The target is the zinc uptake regulation protein from Pseudomonadota.

Target sequence: MMAMSHQHSAADRAEHIAEAERRCTAANESLTPLRKRVFELLIDQHGPAKAYDLLPLLDGEKQAKPPTIYRALDFLVRMGLAHRIESMNAFVACEIGSCERSTIFLICEKCGGAEEFDAGHALVDLTDAAKKDGFAIRRTMIEASGVCGACQSAV

Starting binder sequence: SGDLRKALRRAIDLVKEQALKEEKVDESRLEQIGYEMMKKALRESPVKFKSDDDMLSTVSEQFDEVYNAAKPFVDKLMALKRKLNN

Every structure and every effect on binding described here comes from computation, not experiment.

Q: Where does a binder with Y to N at position 35 and D to H at position 53 stand relative to the starting design?

A: Behind it in predicted binding. In the starting design, Y35 on the binder's second helix lies against target P67 and Y70 and hydrogen-bonds to target D74. D53, on the third helix, holds target R71 through a salt bridge and a backbone hydrogen bond. Asparagine lacks the ring and histidine the negative charge, so either mutation could be responsible. The variant cannot be placed reliably on the target, and the starting design remains the running best.

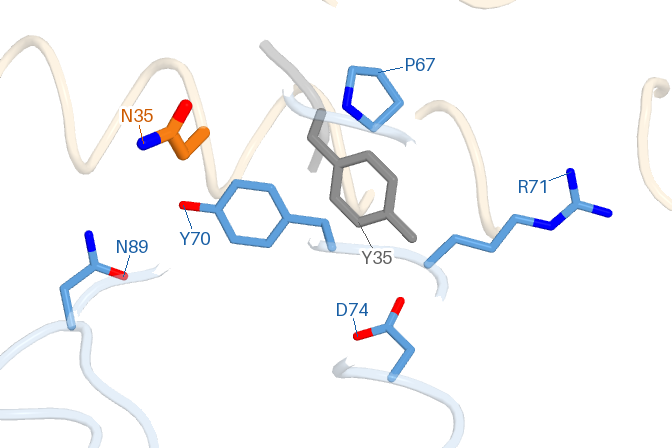
Y to N at binder position 35, overlaid on the earlier pose near target P67, Y70, R71, D74 and N89, with the old side chain gray, the new one orange and target residues blue. These views use one predicted model apiece and draw its polar contacts as dashes; the text goes by what most predictions agree on, which may be fewer bonds.

Q: Does F to S at position 63 help or harm binding?

A: Neither, really, according to the prediction. Binder F63 rests on target P66 and P67, while the small serine reaches only P67. Elsewhere, binder D53 gains a salt bridge to target R35, and binder E27 loses its hydrogen bond to target Y52. The ring appears dispensable here, though these shifts may mask its contribution. The mutation is not kept.

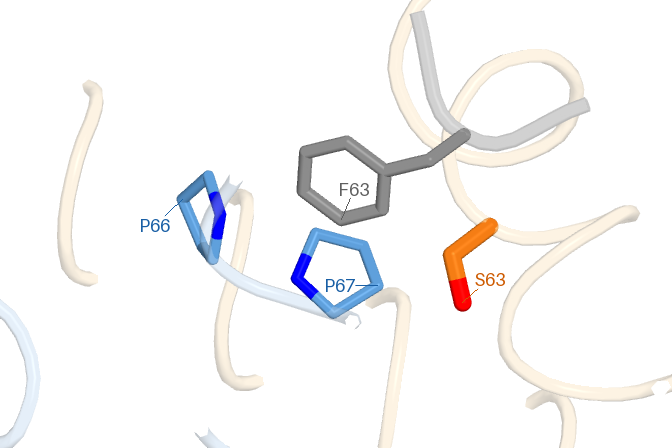
F to S at binder position 63, with target P66 and P67.

Q: If E to L at position 27 and D to I at position 53 go into the binder, is the complex more or less stable?

A: Less stable, as modelled, so both are dropped. Leucine cannot make the hydrogen bond from binder E27 to target Y52, and isoleucine cannot pair with the charge of target R71 as binder D53 does. No dependable arrangement of the complex emerges, and this step cannot divide the cost between the mutations.

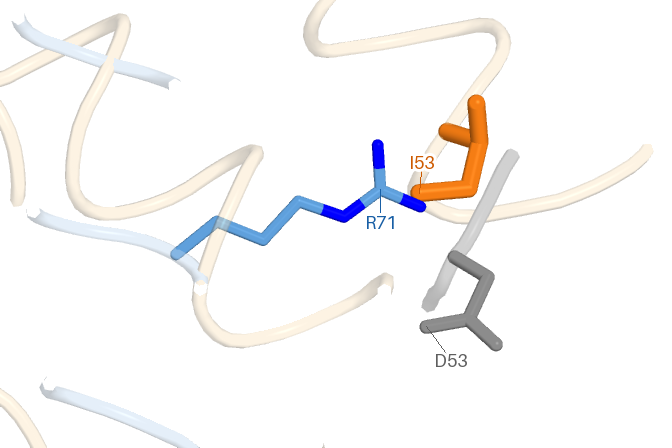
D to I at binder position 53, overlaid on the earlier pose beside target R71.

Q: Could L to Q at position 56 weaken the interaction with the target?

A: Yes, it is predicted to weaken it. Binder L56 lies against target R71, whose charged tip sits on a hydrocarbon stalk. Glutamine is similar in size but polar, so it may cover that stalk less well. This is an inference, since the variant's placement is uncertain. Leucine stays.

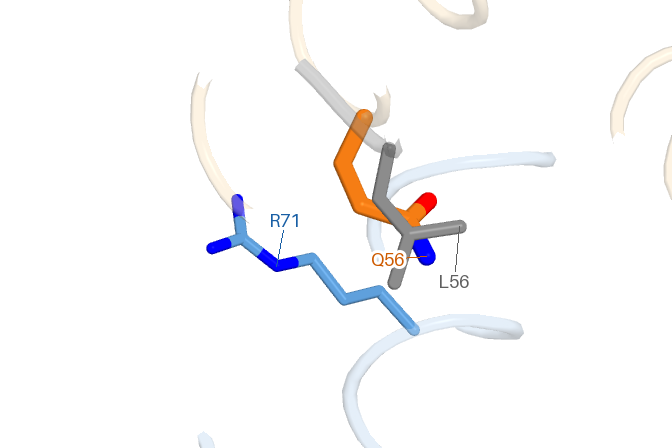
L to Q at binder position 56, with target R71.

Q: Is E to H at position 31, together with L to Y at position 56, an improvement or a regression?

A: Neither; its computed binding is on par with the running best, which stays. Binder H31 keeps the glutamate's contacts with target Y52 and P66 and adds Y70, while binder Y56 still leans on target R71. Binder V59 also meets target P67. In exchange, binder Q32 stops packing against target N89, the backbone hydrogen bond from binder D53 to target R71 disappears, and binder D64 loses its salt bridge to target K65. Gains and losses plausibly cancel.

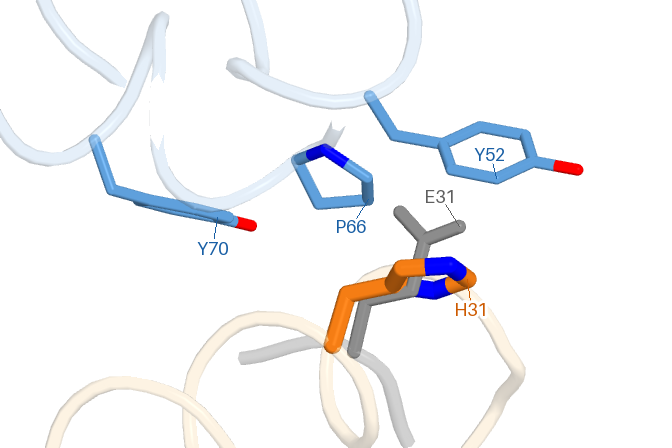
E to H at binder position 31, with target Y52, P66 and Y70.

Q: Before I order a binder with E to R at position 31 and D to E at position 53, does that pair hurt binding?

A: Yes, binding is expected to suffer, and neither is kept. Arginine brings extra length and the opposite charge where binder E31 fits against target Y52 and P66. Glutamate preserves the charge of binder D53 but extends it by one carbon, which might spoil the pairing with target R71. Without a trustworthy model of the complex, both explanations remain open.

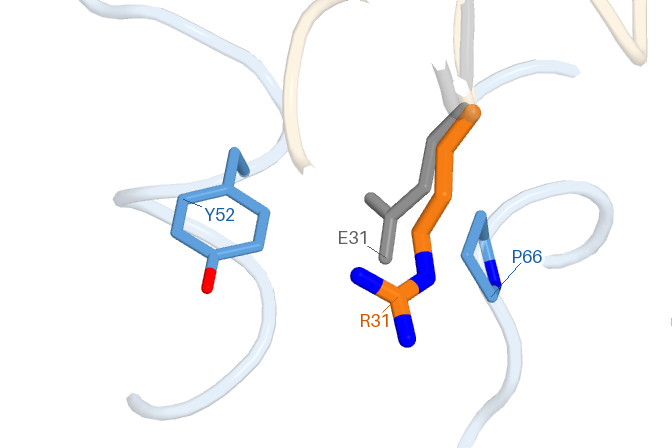
E to R at binder position 31, overlaid on the earlier pose near target Y52 and P66.

Q: Where does S to D at position 57 put the binder relative to the running best?

A: Far ahead in predicted binding. Binder S57 only grazes target R71, whereas aspartate forms a salt bridge with it. Position 57 is one helical turn from binder D53, so both acids face the same arginine, and this charge pairing probably explains the gain. Binder V59 also comes against target P67, while binder Q32 no longer packs against target N89. The D57 variant becomes the running best.

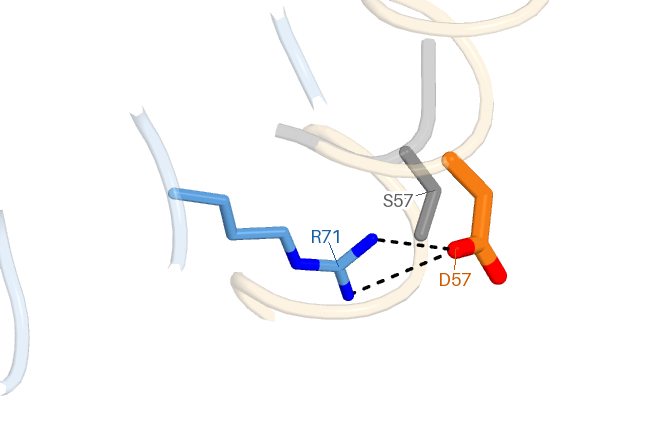
S to D at binder position 57, with target R71.

Q: Tell me plainly, does Y to M at position 35 help or harm?

A: It harms predicted binding greatly. Methionine is hydrophobic, but it offers neither the flat ring that binder Y35 sets against target P67 and Y70 nor a hydroxyl for target D74. The variant has no convincing bound position, which suggests that a greasy side chain alone is not enough. Tyrosine stays.

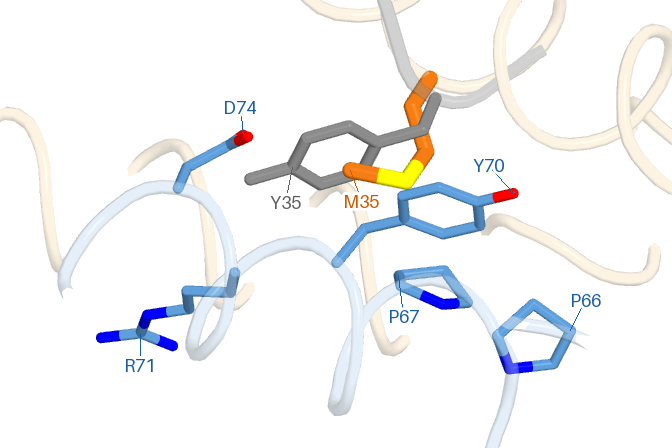
Y to M at binder position 35, with target P66, P67, Y70, R71 and D74.

Q: With D to W at position 53 and F to I at position 63, would the complex be more or less stable?

A: Much less stable, by the prediction, so the running best is unchanged. Tryptophan puts neutral bulk where binder D53 pairs with target R71, and isoleucine replaces the ring lying on target P66 and P67. The new contacts cannot be determined. Serine's earlier neutrality at position 63 points suspicion toward position 53, but that mutation is not tested alone.

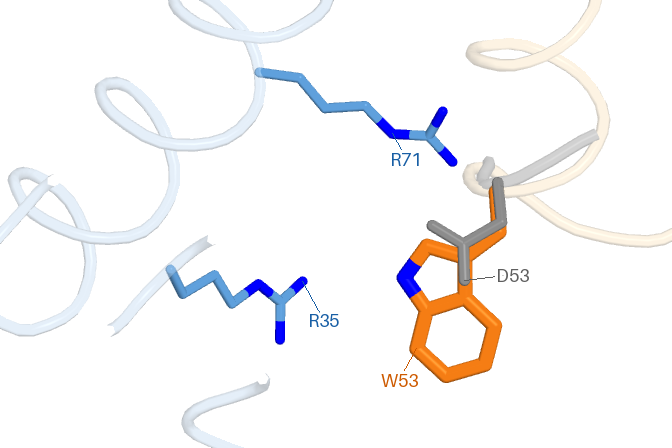
D to W at binder position 53, overlaid on the earlier pose near target R35 and R71.

Q: Could Y to V at position 35 weaken the interaction?

A: Yes, the computed weakening is large, and the mutation is dropped. Valine is short, branched and less comfortable in a helix. It probably cannot span target P67, Y70 and D74 as binder Y35 does, and its side chain cannot hydrogen-bond. As with methionine, the complex cannot be modelled with confidence.

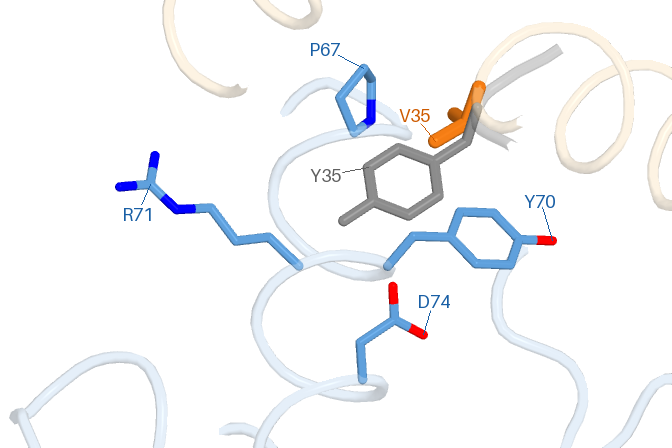
Y to V at binder position 35, with target P67, Y70, R71 and D74.

Q: Is L to F at position 56, with D to H at position 57, an improvement or a regression?

A: A large predicted regression, so neither carries forward. Both binder positions serve target R71, L56 through packing and D57 through a salt bridge. Losing the acid is the likelier cause, given its earlier benefit and the tolerance of tyrosine at position 56 in another pair. The variant's geometry is unresolved, however, and phenylalanine may contribute.

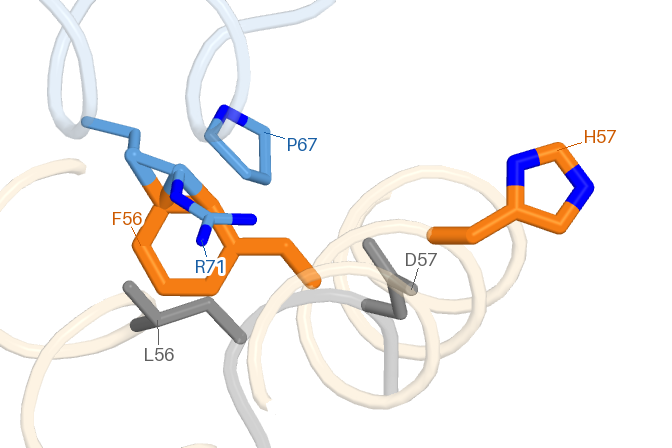
L to F at binder position 56 and D to H at position 57, with target P67 and R71.

Q: Before E to A at position 36 goes on the order sheet, does it hurt binding?

A: Yes, modelled binding suffers badly. In the running best, binder E36 sits near the like charge of target D74, so removing it might seem helpful. That contact does not explain the result, and the alanine variant yields no reliable complex to inspect. E36 does form a salt bridge with target R84 in the starting design, so an attraction there may still matter. Glutamate stays.

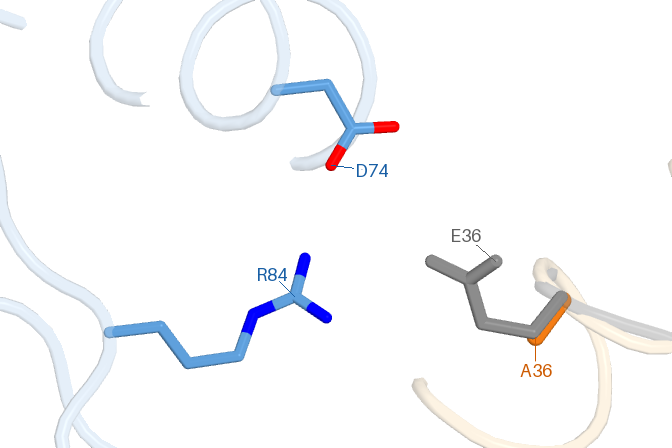
E to A at binder position 36, overlaid on the earlier pose near target D74 and R84.

Q: Where does the variant with E to V at position 27 stand against the running best?

A: Ahead, as predicted. Binder E27, on the second helix, both touches and hydrogen-bonds to target Y52. Valine gives up the bond but keeps the packing, and a compact nonpolar group may be cheaper to shield from water against that ring than a charged one. This also hints that the earlier setback with L27 and I53 owes more to position 53. V27 joins D57 in the running best.

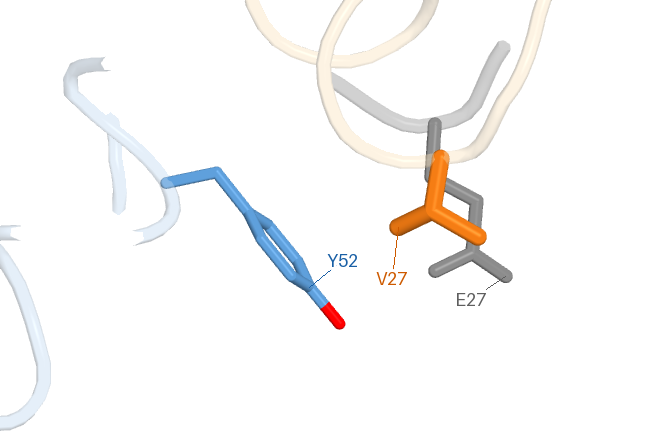
E to V at binder position 27, with target Y52.

Q: Do S to E at position 60 and F to W at position 63 help or harm binding?

A: Together they are predicted to help. Binder S60 hardly reaches target P67 and R71. The longer glutamate lies against target P67 and T68, hydrogen-bonds to T68 and forms a salt bridge with R71. Binder W63 keeps the contacts with target P66 and P67 and extends its larger ring to target K65. Both look useful, but neither can be credited separately. Both enter the running best.

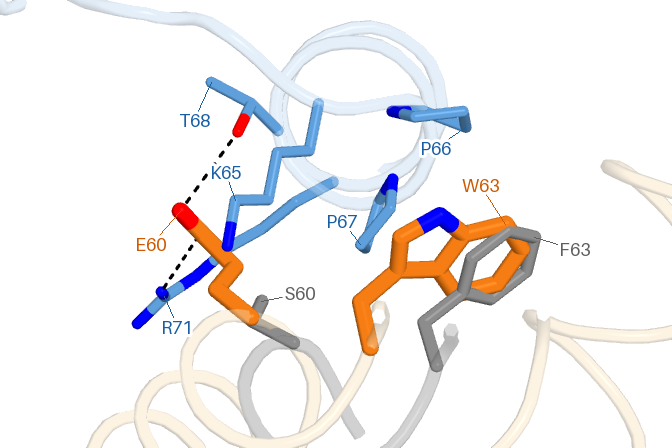
S to E at binder position 60 and F to W at position 63, with target K65, P66, P67, T68 and R71.

Q: If D to E at position 57 and E to M at position 60 go in, is the complex more or less stable?

A: Far less stable, as computed. Binder E57 retains the salt bridge to target R71. Binder M60 still touches target P67 and T68, but loses the hydrogen bond to T68 and the salt bridge to R71. A new hydrogen bond from binder S28 to target N89 does not compensate. The lost polar contacts are the likely cause, though the longer acid at position 57 may also cost something. Neither mutation is kept.

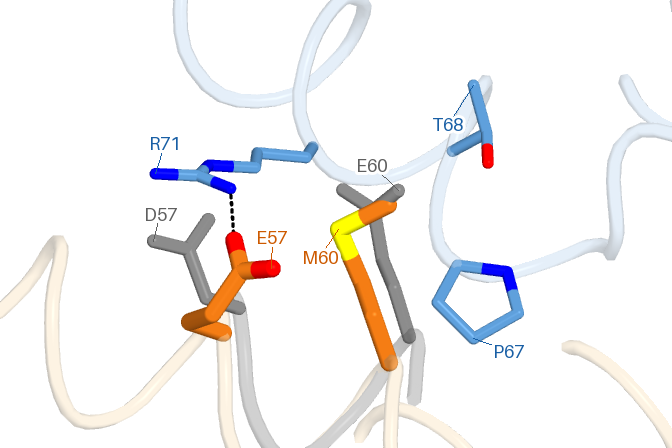
E to M at binder position 60 and D to E at position 57, with target P67, T68 and R71.

The best design overall carries E to V at position 27, S to D at position 57, S to E at position 60 and F to W at position 63. Its predicted binding is far better than the starting design's, and its interface is modelled with confidence.

Final binder sequence: SGDLRKALRRAIDLVKEQALKEEKVDVSRLEQIGYEMMKKALRESPVKFKSDDDMLDTVEEQWDEVYNAAKPFVDKLMALKRKLNN

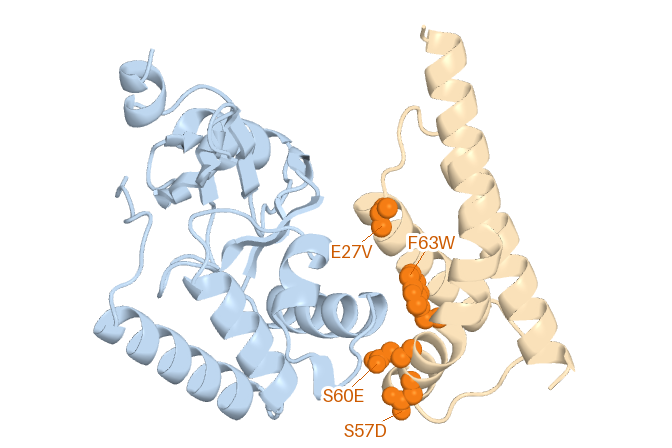
The whole final complex, with the target pale blue, the binder pale orange and side chains that differ from the start as orange spheres.

The predictions favor a binder whose third helix surrounds target R71 with acids, namely D53, D57 and E60, beside a side chain with a nonpolar face at position 56. The evidence is cleanest for D57, since positions 53 and 60 change only in pairs. Target P66 and P67 offer a nonpolar surface, met by binder V59 and W63, although the benefit of a large ring at position 63 is not established on its own.

On the binder's second helix, the predictions favor tyrosine at position 35, with its ring against target P67 and Y70 and its hydroxyl toward target D74. They also favor valine over glutamate at position 27, against target Y52, and keeping E36 even though its role is unclear. Binder K39 and D64 form salt bridges with target D74 and K65 respectively, but are never varied. The changes to avoid, on this computed evidence, are replacing Y35 with an aliphatic residue, trimming E36 to alanine, putting glutamine at position 56, and removing negative charge from around target R71.